The surface covered by this antibody Fv was mostly helical, with a few flanking loop residues, and mixed exposed hydrophobic side chains with several basic ones. It belonged to the Spo0A C-terminal domain-containing protein (sporulation initiation factor) of Cuneatibacter sp. NSJ-177. Every structure and every effect on binding described here was computed, and none was measured.

Target sequence: MYTKLVKSVILRIAGRPTAIGYRQLTKAVTLVYQSGGTDRNLTTVIYPQIAEEMGSTPQTVARNIARAVEDCWEHGDRKNLEGIARRRLNEKPSPGELIYYIYQYCADMLDGRIKQ

Starting Fv: VH: EVKLHQSGAELVNPGASVKISCKAPGYTFPSNRIEWVKQRPGHGLEWIGEIDLKNGETNYNEKFKDKATFTADTSSNTAYMQLSSLTSDDSAVYYCAKGPPLYWGQGTTVTVSS VL: DIELTQSPSSMYASLGERVTITCKASQDIQYRLNWFQQKPGKSPKTLIYHATVLADGVPSRFSGSGSGQDYSLIISSLEFEDMGIYYCLQNYKYPLTFGGGTKLELK

The two are predicted to dock like this:
């Protein structure tokens, strides 16, 4: 349920959605959700877990996700990205910021919150 | 298939009240909110309002604010809708639903005798 | 209130045909559009939520698309069990509102 929604939301902002960085971004958001939204330590917890699961290194995971963030910014739908972030974005978000925006947006959708 | 369980059909007199129950399963749902929906032949579907099972907060459709009253029993995961001052226009099938995605109850038919 | 206009109001289609049903909102509803099916005498069954996300247990021949004000439900290859009435529902703003429904019948 949560992962299906995350994939759908990422597809709406991706420029080139087949890139490995988007799969790793999906896993990062899912890991944050599974921890109850409290563990956002990318370099010491999230990226090493993804790297172990996918047979990679934390440095490679970090690069792939950063490239996905760049792709969203340069080639994706900026209006949808700002809709997910719920703010105007004057510059490219960090990987941590984007992971948090997607996490919170999807969590609110599953809760059924309606904003007035 | 996940389903909500509603109380049985009601045949009632004009001017009376009726109380419909909607029991959610005891396991995890994405949302704490119960939506109430009215369906009449030829009138489509109308949202009556919602109640949060955890904190009791309600949101009513303005059209129904003087007709429907929501309550909840958190310990049994059960929501209630009371319909008051019944008229023939209140004869309908009433659904509860929970989520997103919405998981629907089986419906409760209310018939107001003439 | 946000109005949802479904098209068509009714249609006939053949088995194996691709079917498209549309829902137009009176304002941008930012993907908060849901699709459900109701068969005669039965309760509704949710097919799609958040415009494009397939609910668990729903066949993959169902899909949703759209953004802003314009949304579609697509059945890629119609099956006999797909007969019924299809509704859209927005949960973007209070009050929640439904489309008028689309009755789908076999030729």
């Amino acid at each position: 349920m949560y992962t299906k929604l995350v994939k759908s939301v990422i597809l709406r902002i991706a420029g080139r959605p087949t890139a490995i960085g988007y799969r790793q971004l999906t896993k990062a958001v899912t890991l944050v959700y599974q921890s109850g939204g409290t563990d956002r330590n990318l370099t010491t917890v999230i990226y090493p877990q993804i790297a172990e699961e996918m047979g990679s290194t934390p440095q490679t995971v970090a690069r792939n996700i950063a490239r996905a963030v760049e792709d969203c910014w340069e080639h994706g739908d900026r209006k949808n990205l700002e809709g997910i972030a719920r703010r105007r974005l004057n510059e490219k978000p960090s990987p941590g910021e984007l992971i948090y925006y997607i996490y919170q947006y999807c969590a609110d959708m599953l809760d059924g919150r309606i904003k007035q | 298939e996940v389903k909500l369980h509603q109380s049985g059909a009601e045949l009632v007199n004009p001017g009376a009240s009726v109380k419909i129950s909607c029991k959610a399963p005891g396991y995890t749902f994405p949302s704490n909110r119960i939506e109430w929906v009215k369906q009449r032949p030829g009138h489509g579907l109308e949202w009556i309002g919602e109640i949060d099972l955890k904190n009791g907060e309600t949101n009513y459709n303005e059209k129904f604010k003087d007709k429907a009253t929501f309550t909840a029993d958190t310990s049994s995961n059960t929501a209630y809708m009371q319909l008051s001052s019944l008229t023939s226009d209140d004869s309908a099938v009433y659904y509860c639903a929970k989520g997103p995605p919405l998981y629907w109850g089986q419906g409760t038919t209310v018939t107001v005798s003439s | 209130d946000i109005e949802l206009t479904q098209s068509p109001s009714s249609m006939y289609a053949s088995l194996g045909e691709r079917v498209t049903i549309t829902c137009k909102a009176s304002q941008d509803i930012q993907y908060r559009l849901n699709w459900f099916q109701q068969k005669p005498g039965k309760s509704p069954k949710t097919l799609i939520y958040h415009a494009t996300v397939l609910a668990d247990g729903v066949p993959s021949r169902f899909s949703g698309s759209g953004s802003g004000q314009d949304y579609s439900l697509i059945i890629s290859s119609l099956e006999f069990e797909d007969m019924g009435i299809y509704y859209c529902l927005q949960n973007y703003k209070y009050p929640l509102t439904f489309g008028g429904g689309t009755k789908l019948e076999l030729k």

Numbering runs sequentially along each chain. Antibody residues are marked VH or VL, and unmarked residues belong to the target. At the start, VL CDR-L2 lay against the target's N-terminal helix, CDR-L3 reached I114, and VH CDR-H1 met the stretch around D111.

Round 1 combined VL T52L, V53E and Y94F. In CDR-L2, the threonine had hydrogen-bonded to S8 and the valine had rested against K4 and L5, while the CDR-L3 tyrosine had contacted I114. The result was a large predicted loss, with no reliable placement of the Fv. Leucine could not have kept the hydrogen bond, and glutamate probably suited L5 poorly.

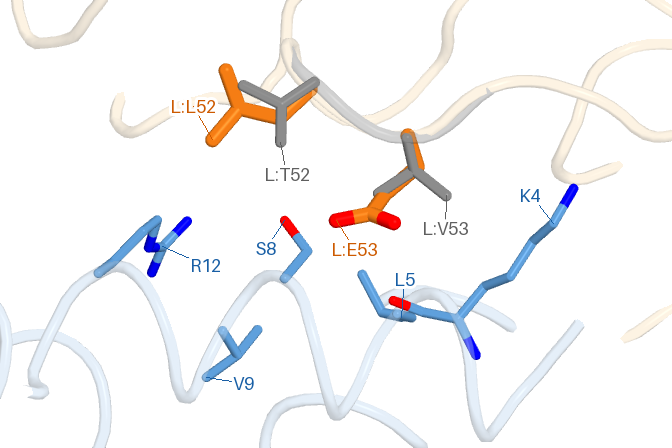
VL V53E and T52L overlaid on the earlier pose near target K4, L5, S8 and R12, with old side chains gray, new ones orange and target residues blue. Dashes in these pictures mark polar contacts in a single prediction; the text goes by what most predictions agree on, which may be fewer bonds.

Round 2 tried VH R33P with VL R32I and N91G. VH R33 had formed a salt bridge with D111, though it also lay against R113. VL R32 had contacted M109 near R86, and VL N91 had grazed I114. The modelled interface deteriorated sharply, leaving the pose uncertain. Any relief from removing arginines near other arginines was perhaps outweighed by losing their contacts.

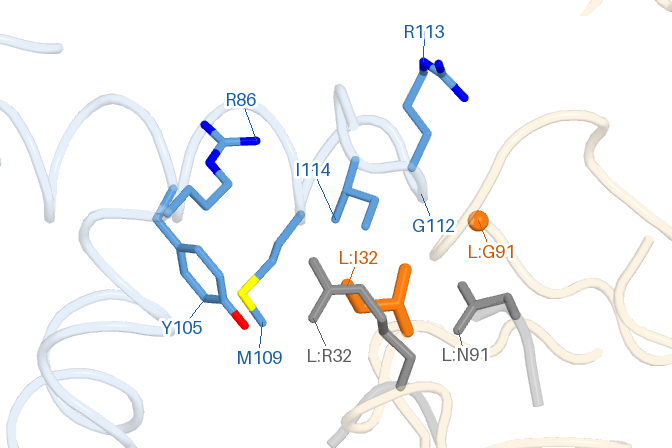
VL R32I and N91G with target R86, Y105, M109 and I114.

In round 3, VL Y49Q replaced a framework tyrosine that lay against L110, and VL K93Q a lysine at the fringe of I114. The pair was predicted to weaken binding greatly, and no dependable complex emerged. Polar glutamine may have been a poor neighbour for L110.

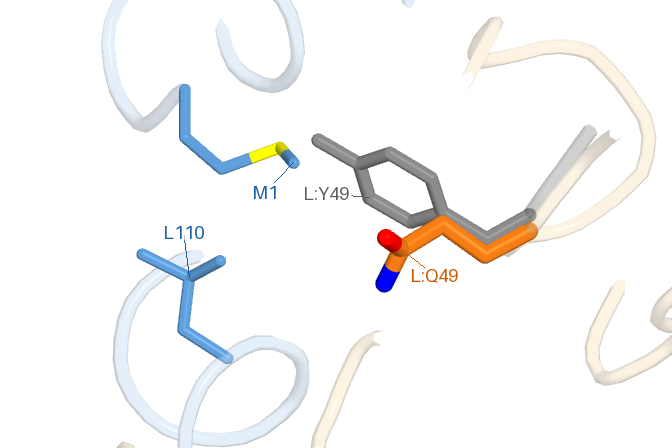
VL Y49Q with target M1 and L110.

Round 4 paired VH S31G with VL T52D. The serine had touched D111 and hydrogen-bonded to its backbone, and the threonine was the partner of S8. This brought a predicted gain, and the variant became the working design. VL D52 kept the hydrogen bond to S8 and added a salt bridge with R12, whereas VH G31 only brushed L110 and D111. The aspartate was the likelier contributor, since one short carboxylate could serve two residues a helical turn apart.

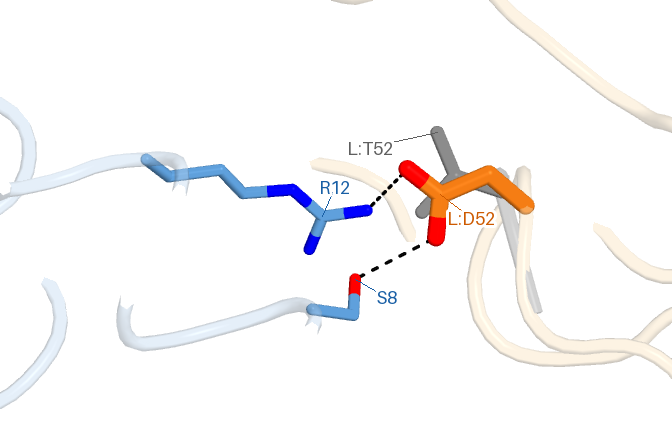
VL T52D with target S8 and R12.

Round 5 brought together VL R32I and V53E. The arginine now lay against both Y105 and M109, and the valine still against K4 and L5. A large predicted loss followed, with no trustworthy pose. Branched isoleucine probably could not match the arginine's reach, and the nearby K4 did not appear to make glutamate a workable substitute for valine.

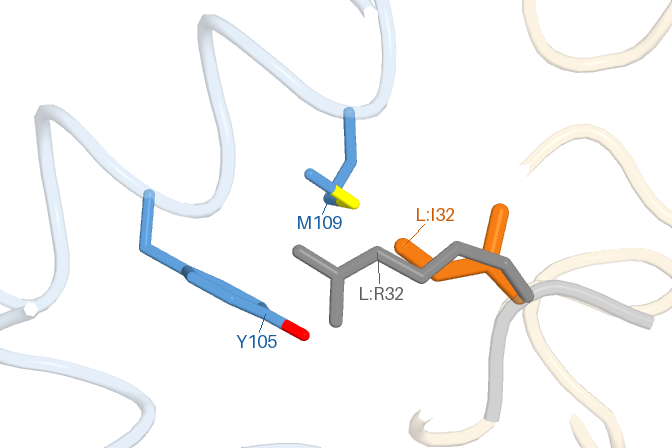
VL R32I overlaid on the earlier pose, with target Y105 and M109.

Round 6 enlarged two CDR-L2 neighbours through VL V53I and L54Y. The valine had covered K4 and L5, and the leucine had hydrogen-bonded to K4 through its backbone. The modelled interface deteriorated badly and the Fv could not be placed with confidence. A backbone bond needs no particular side chain, so the extra bulk may instead have shifted the loop.

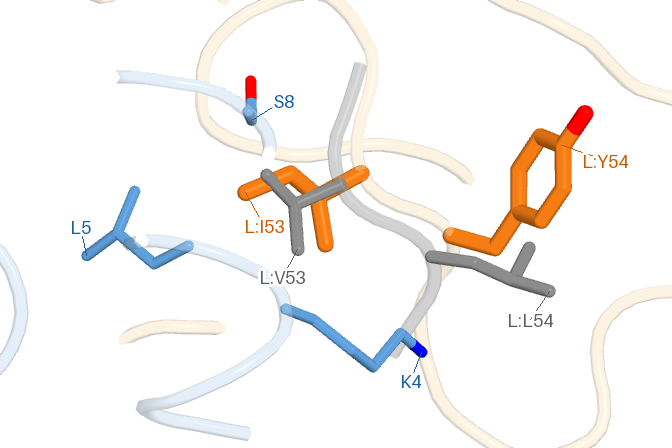
VL V53I and L54Y with target K4, L5 and S8.

Round 7 introduced VH P30M and R33N along with VL H50Y. The proline had touched M1 and L110, and the arginine had paired with D111. The histidine had nestled among L5, Y105 and M109, hydrogen-bonding to Y105 and R12. These replacements were predicted to weaken binding severely, and the pose became unreliable. Tyrosine may have been too large for the histidine's site, and asparagine could not have preserved the salt bridge.

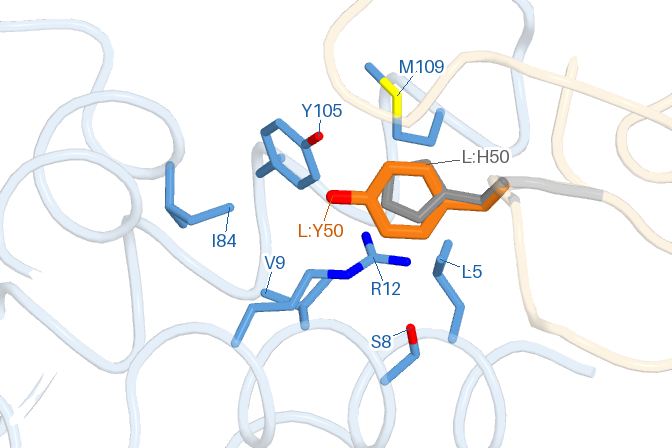
VL H50Y overlaid on the earlier pose, with target L5, R12, Y105 and M109.

Round 8 made VH L102P with VL L54F and L96F. VH L102, in CDR-H3, had no persistent contact with the target, VL L54 supplied the backbone bond to K4, and VL L96 rested on I114. The predicted loss was large, with no well-defined complex. Either ring might have crowded its surroundings, or proline might have distorted CDR-H3.

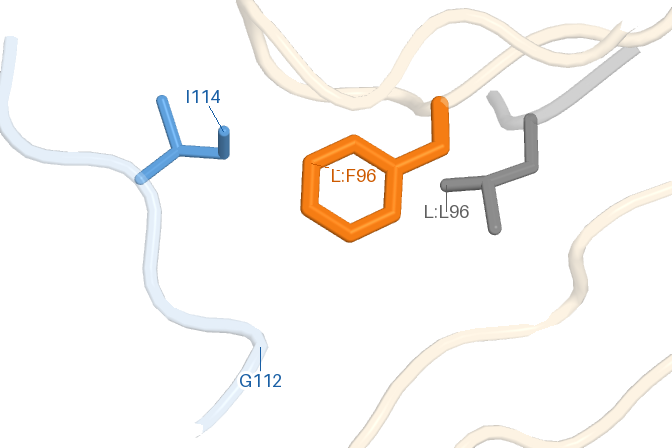
VL L96F with target G112 and I114.

In round 9 the replacements were VL Y49R and D52N. The tyrosine had contacted L110 and hydrogen-bonded to the M1 backbone, and the aspartate had engaged S8 and R12. The modelled interface deteriorated steeply, and no credible pose remained. Both changes made the Fv more positive opposite a basic helix, a plausible cause, although the neutral starting threonine showed that a salt bridge was not essential for docking.

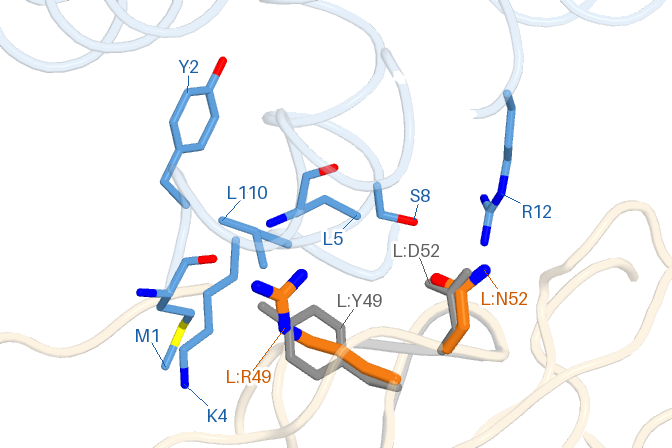
VL Y49R and D52N overlaid on the earlier pose, with target M1, S8, R12 and L110.

Round 10 tested VL Y31F and A55Y. The CDR-L1 tyrosine had leaned on R12 and hydrogen-bonded to N80, while the alanine had scarcely reached K4. Together they were predicted to strengthen binding, and both entered the working design. VL F31 lay against R12 and N80 without the hydrogen bond, and VL Y55 just brushed M1. Elsewhere, VL G66 gained a backbone hydrogen bond to R12, VH R33 bonded to the D111 backbone and VH P100 met D111, while VH P30 left L110. The benefit may have come from this resettling more than from either side chain directly.

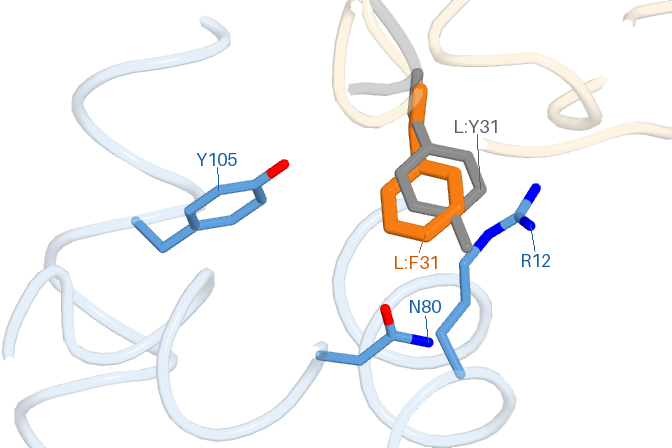
VL Y31F with target R12, N80 and Y105.

Round 11 combined VL F31E, at the ring lying on R12 and N80, with VL N91Q, at a residue only marginally touching I114. The outcome was a heavy predicted loss and an uncertain placement. Glutamate might in principle have paired with R12, but a flat ring against the arginine seemed to suit this site better.

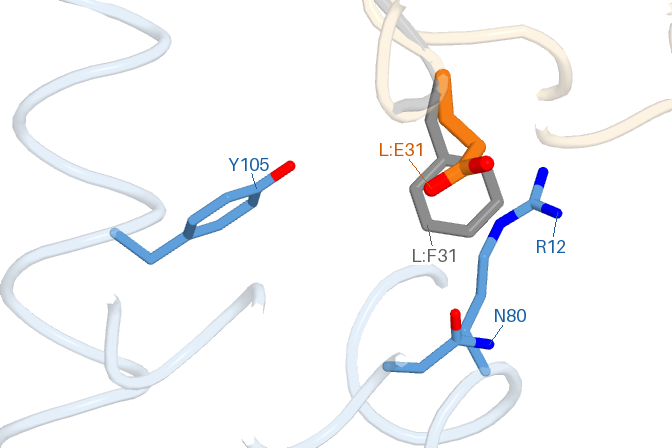
VL F31E overlaid on the earlier pose, with target R12, N80 and Y105.

Round 12 made VL D28Y, R32I and Y94L. The aspartate had grazed K79, the arginine had contacted M109 near R86, and the tyrosine had lain on I114. The set was predicted to weaken binding markedly, and gave no reliable pose. VL R32I had now accompanied large losses with different partners, which cast suspicion on it without isolating it.

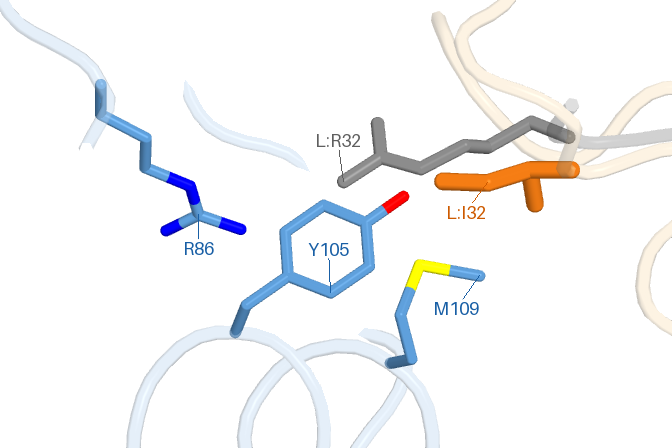
VL R32I overlaid on the earlier pose, with target R86, Y105 and M109.

Round 13 paired VH P100D with VL R32Y. The CDR-H3 proline had fitted against L110, D111 and G112, and the arginine against M109. The modelled interface deteriorated drastically, leaving the Fv without a settled position. Aspartate would have brought negative charge beside D111, and tyrosine may have been too rigid to stand in for arginine.

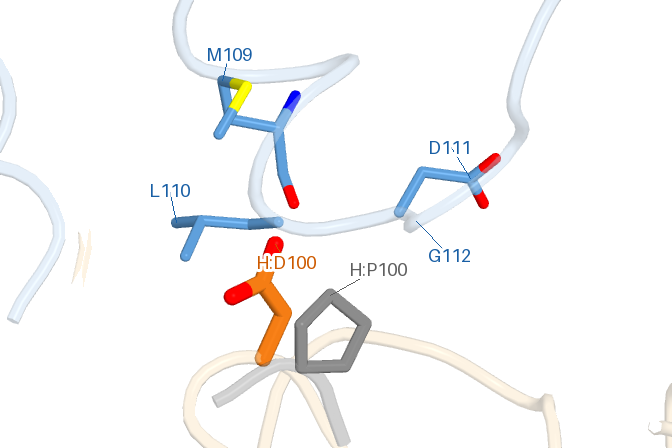
VH P100D overlaid on the earlier pose, with target M109, L110, D111 and G112.

Round 14 trimmed side chains with VL R32G, Y92V and Y94A. VL R32 had contacted M109, VL Y94 had rested on I114, and VL Y92 had only skimmed it. A large predicted loss resulted, without a dependable pose. The smaller residues probably left both hydrophobic target side chains poorly covered.

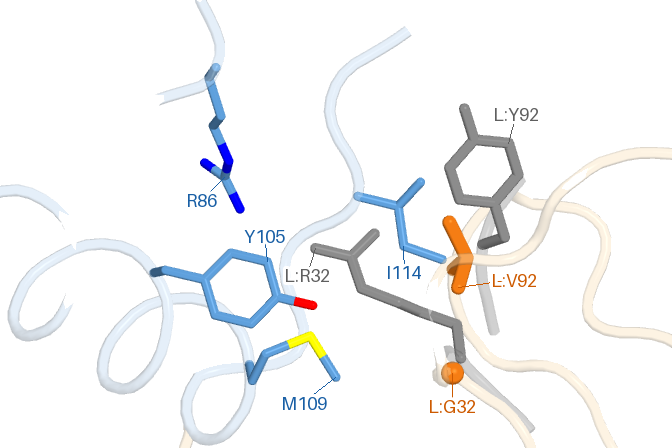
VL R32G and Y92V overlaid on the earlier pose, with target R86, Y105, M109 and I114.

Round 15 tried VH G31V and N32P with VL Y49V. The glycine had grazed L110, the asparagine had made no lasting contact, and the tyrosine by now only brushed M1. The modelled interface improved, and all three were carried into the working design. VH P32 settled against D111, while VH V31 made no regular contact and VL V49 still just skimmed M1. VH K98 gained a hydrogen bond to the L110 backbone, and VL Y55 and D56 closed onto M1.

Around D111, VH R33 lost its backbone bond and VH P100 its contact, but the similarly charged VH D52 was no longer close. Proline may have reshaped CDR-H1 favourably, though no replacement could be credited alone. The tyrosine at VL 49 was evidently dispensable in this setting.

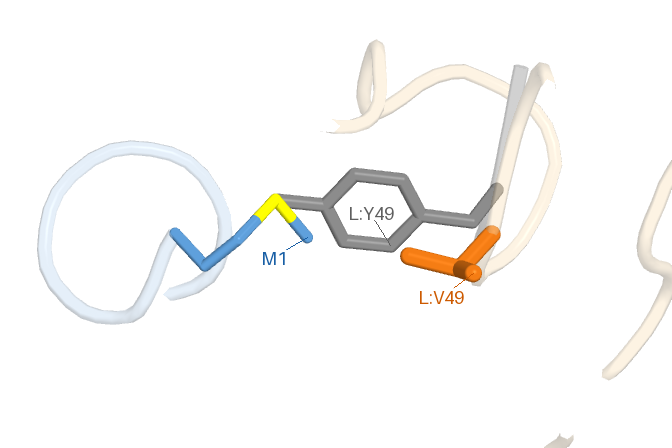
VL Y49V with target M1.

Round 16 made VL D56A and L96I. The aspartate had touched M1 and formed a salt bridge with K4, and the leucine had contacted I114. The predicted loss was large. VL A56 no longer engaged the target, VL I96 kept the I114 contact, and VL R32 lost a hydrogen bond to Y105. Removing the charged partner of K4 was the more likely cause.

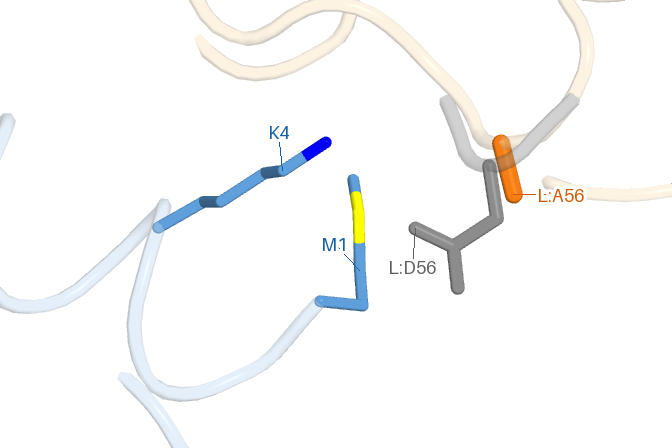
VL D56A with target M1 and K4.

Round 17 combined VL F31Y and H50K. The phenylalanine had lain on R12 and N80, and the histidine had sat among L5, Y105 and M109, hydrogen-bonded to Y105. The pair was predicted to weaken binding greatly, and no convincing pose was found. Earlier designs had docked with tyrosine at VL 31, so suspicion fell on the lysine, a flexible cation in a largely hydrophobic site near R12.

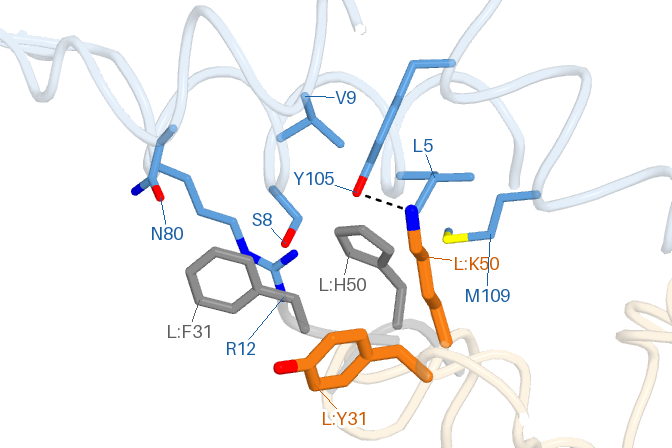
VL H50K and F31Y with target L5, R12, N80, Y105 and M109.

The best design overall was the one from round 15, carrying VH S31V and N32P and VL Y31F, Y49V, T52D and A55Y. Its interface was confidently modelled and represented a large predicted gain over the start.

Final Fv: VH: EVKLHQSGAELVNPGASVKISCKAPGYTFPVPRIEWVKQRPGHGLEWIGEIDLKNGETNYNEKFKDKATFTADTSSNTAYMQLSSLTSDDSAVYYCAKGPPLYWGQGTTVTVSS VL: DIELTQSPSSMYASLGERVTITCKASQDIQFRLNWFQQKPGKSPKTLIVHADVLYDGVPSRFSGSGSGQDYSLIISSLEFEDMGIYYCLQNYKYPLTFGGGTKLELK

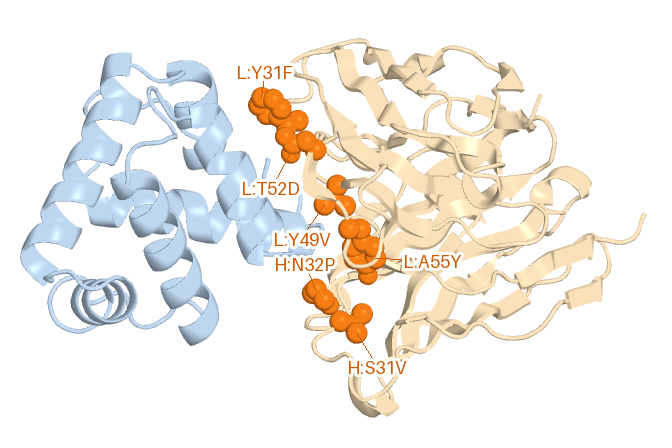
The whole final complex, with the target pale blue, the Fv pale orange and side chains that differ from the start as orange spheres.

Since replacements always came in groups, the lessons for individual positions remained inferences. The predictions favoured a binder anchored by CDR-L2, with aspartates at VL 52 for S8 and R12 and at VL 56 for K4. Between them, they favoured a compact histidine at VL 50 among L5, Y105 and M109, a small hydrophobic valine at VL 53, and leucine at VL 54, whose backbone bonded to K4. Around this core, the preferred design had aromatic rings at VL 31 against R12 and N80 and at VL 55 against M1, and kept the long VL R32 across Y105 and M109 despite the nearby R86. VL Y94 and L96 covered I114, while VH P32, R33, K98 and P100 held the stretch from L110 to R113.

The predictions argued against glutamate at VL 31 or 53, aspartate at VH 100, and new positive charge at VL 49 or 50. They also disfavoured bulkier residues at VL 50, 53 and 54, stripping the charge from either CDR-L2 aspartate, and every substitute tried for VL R32, VL Y94 or VH R33.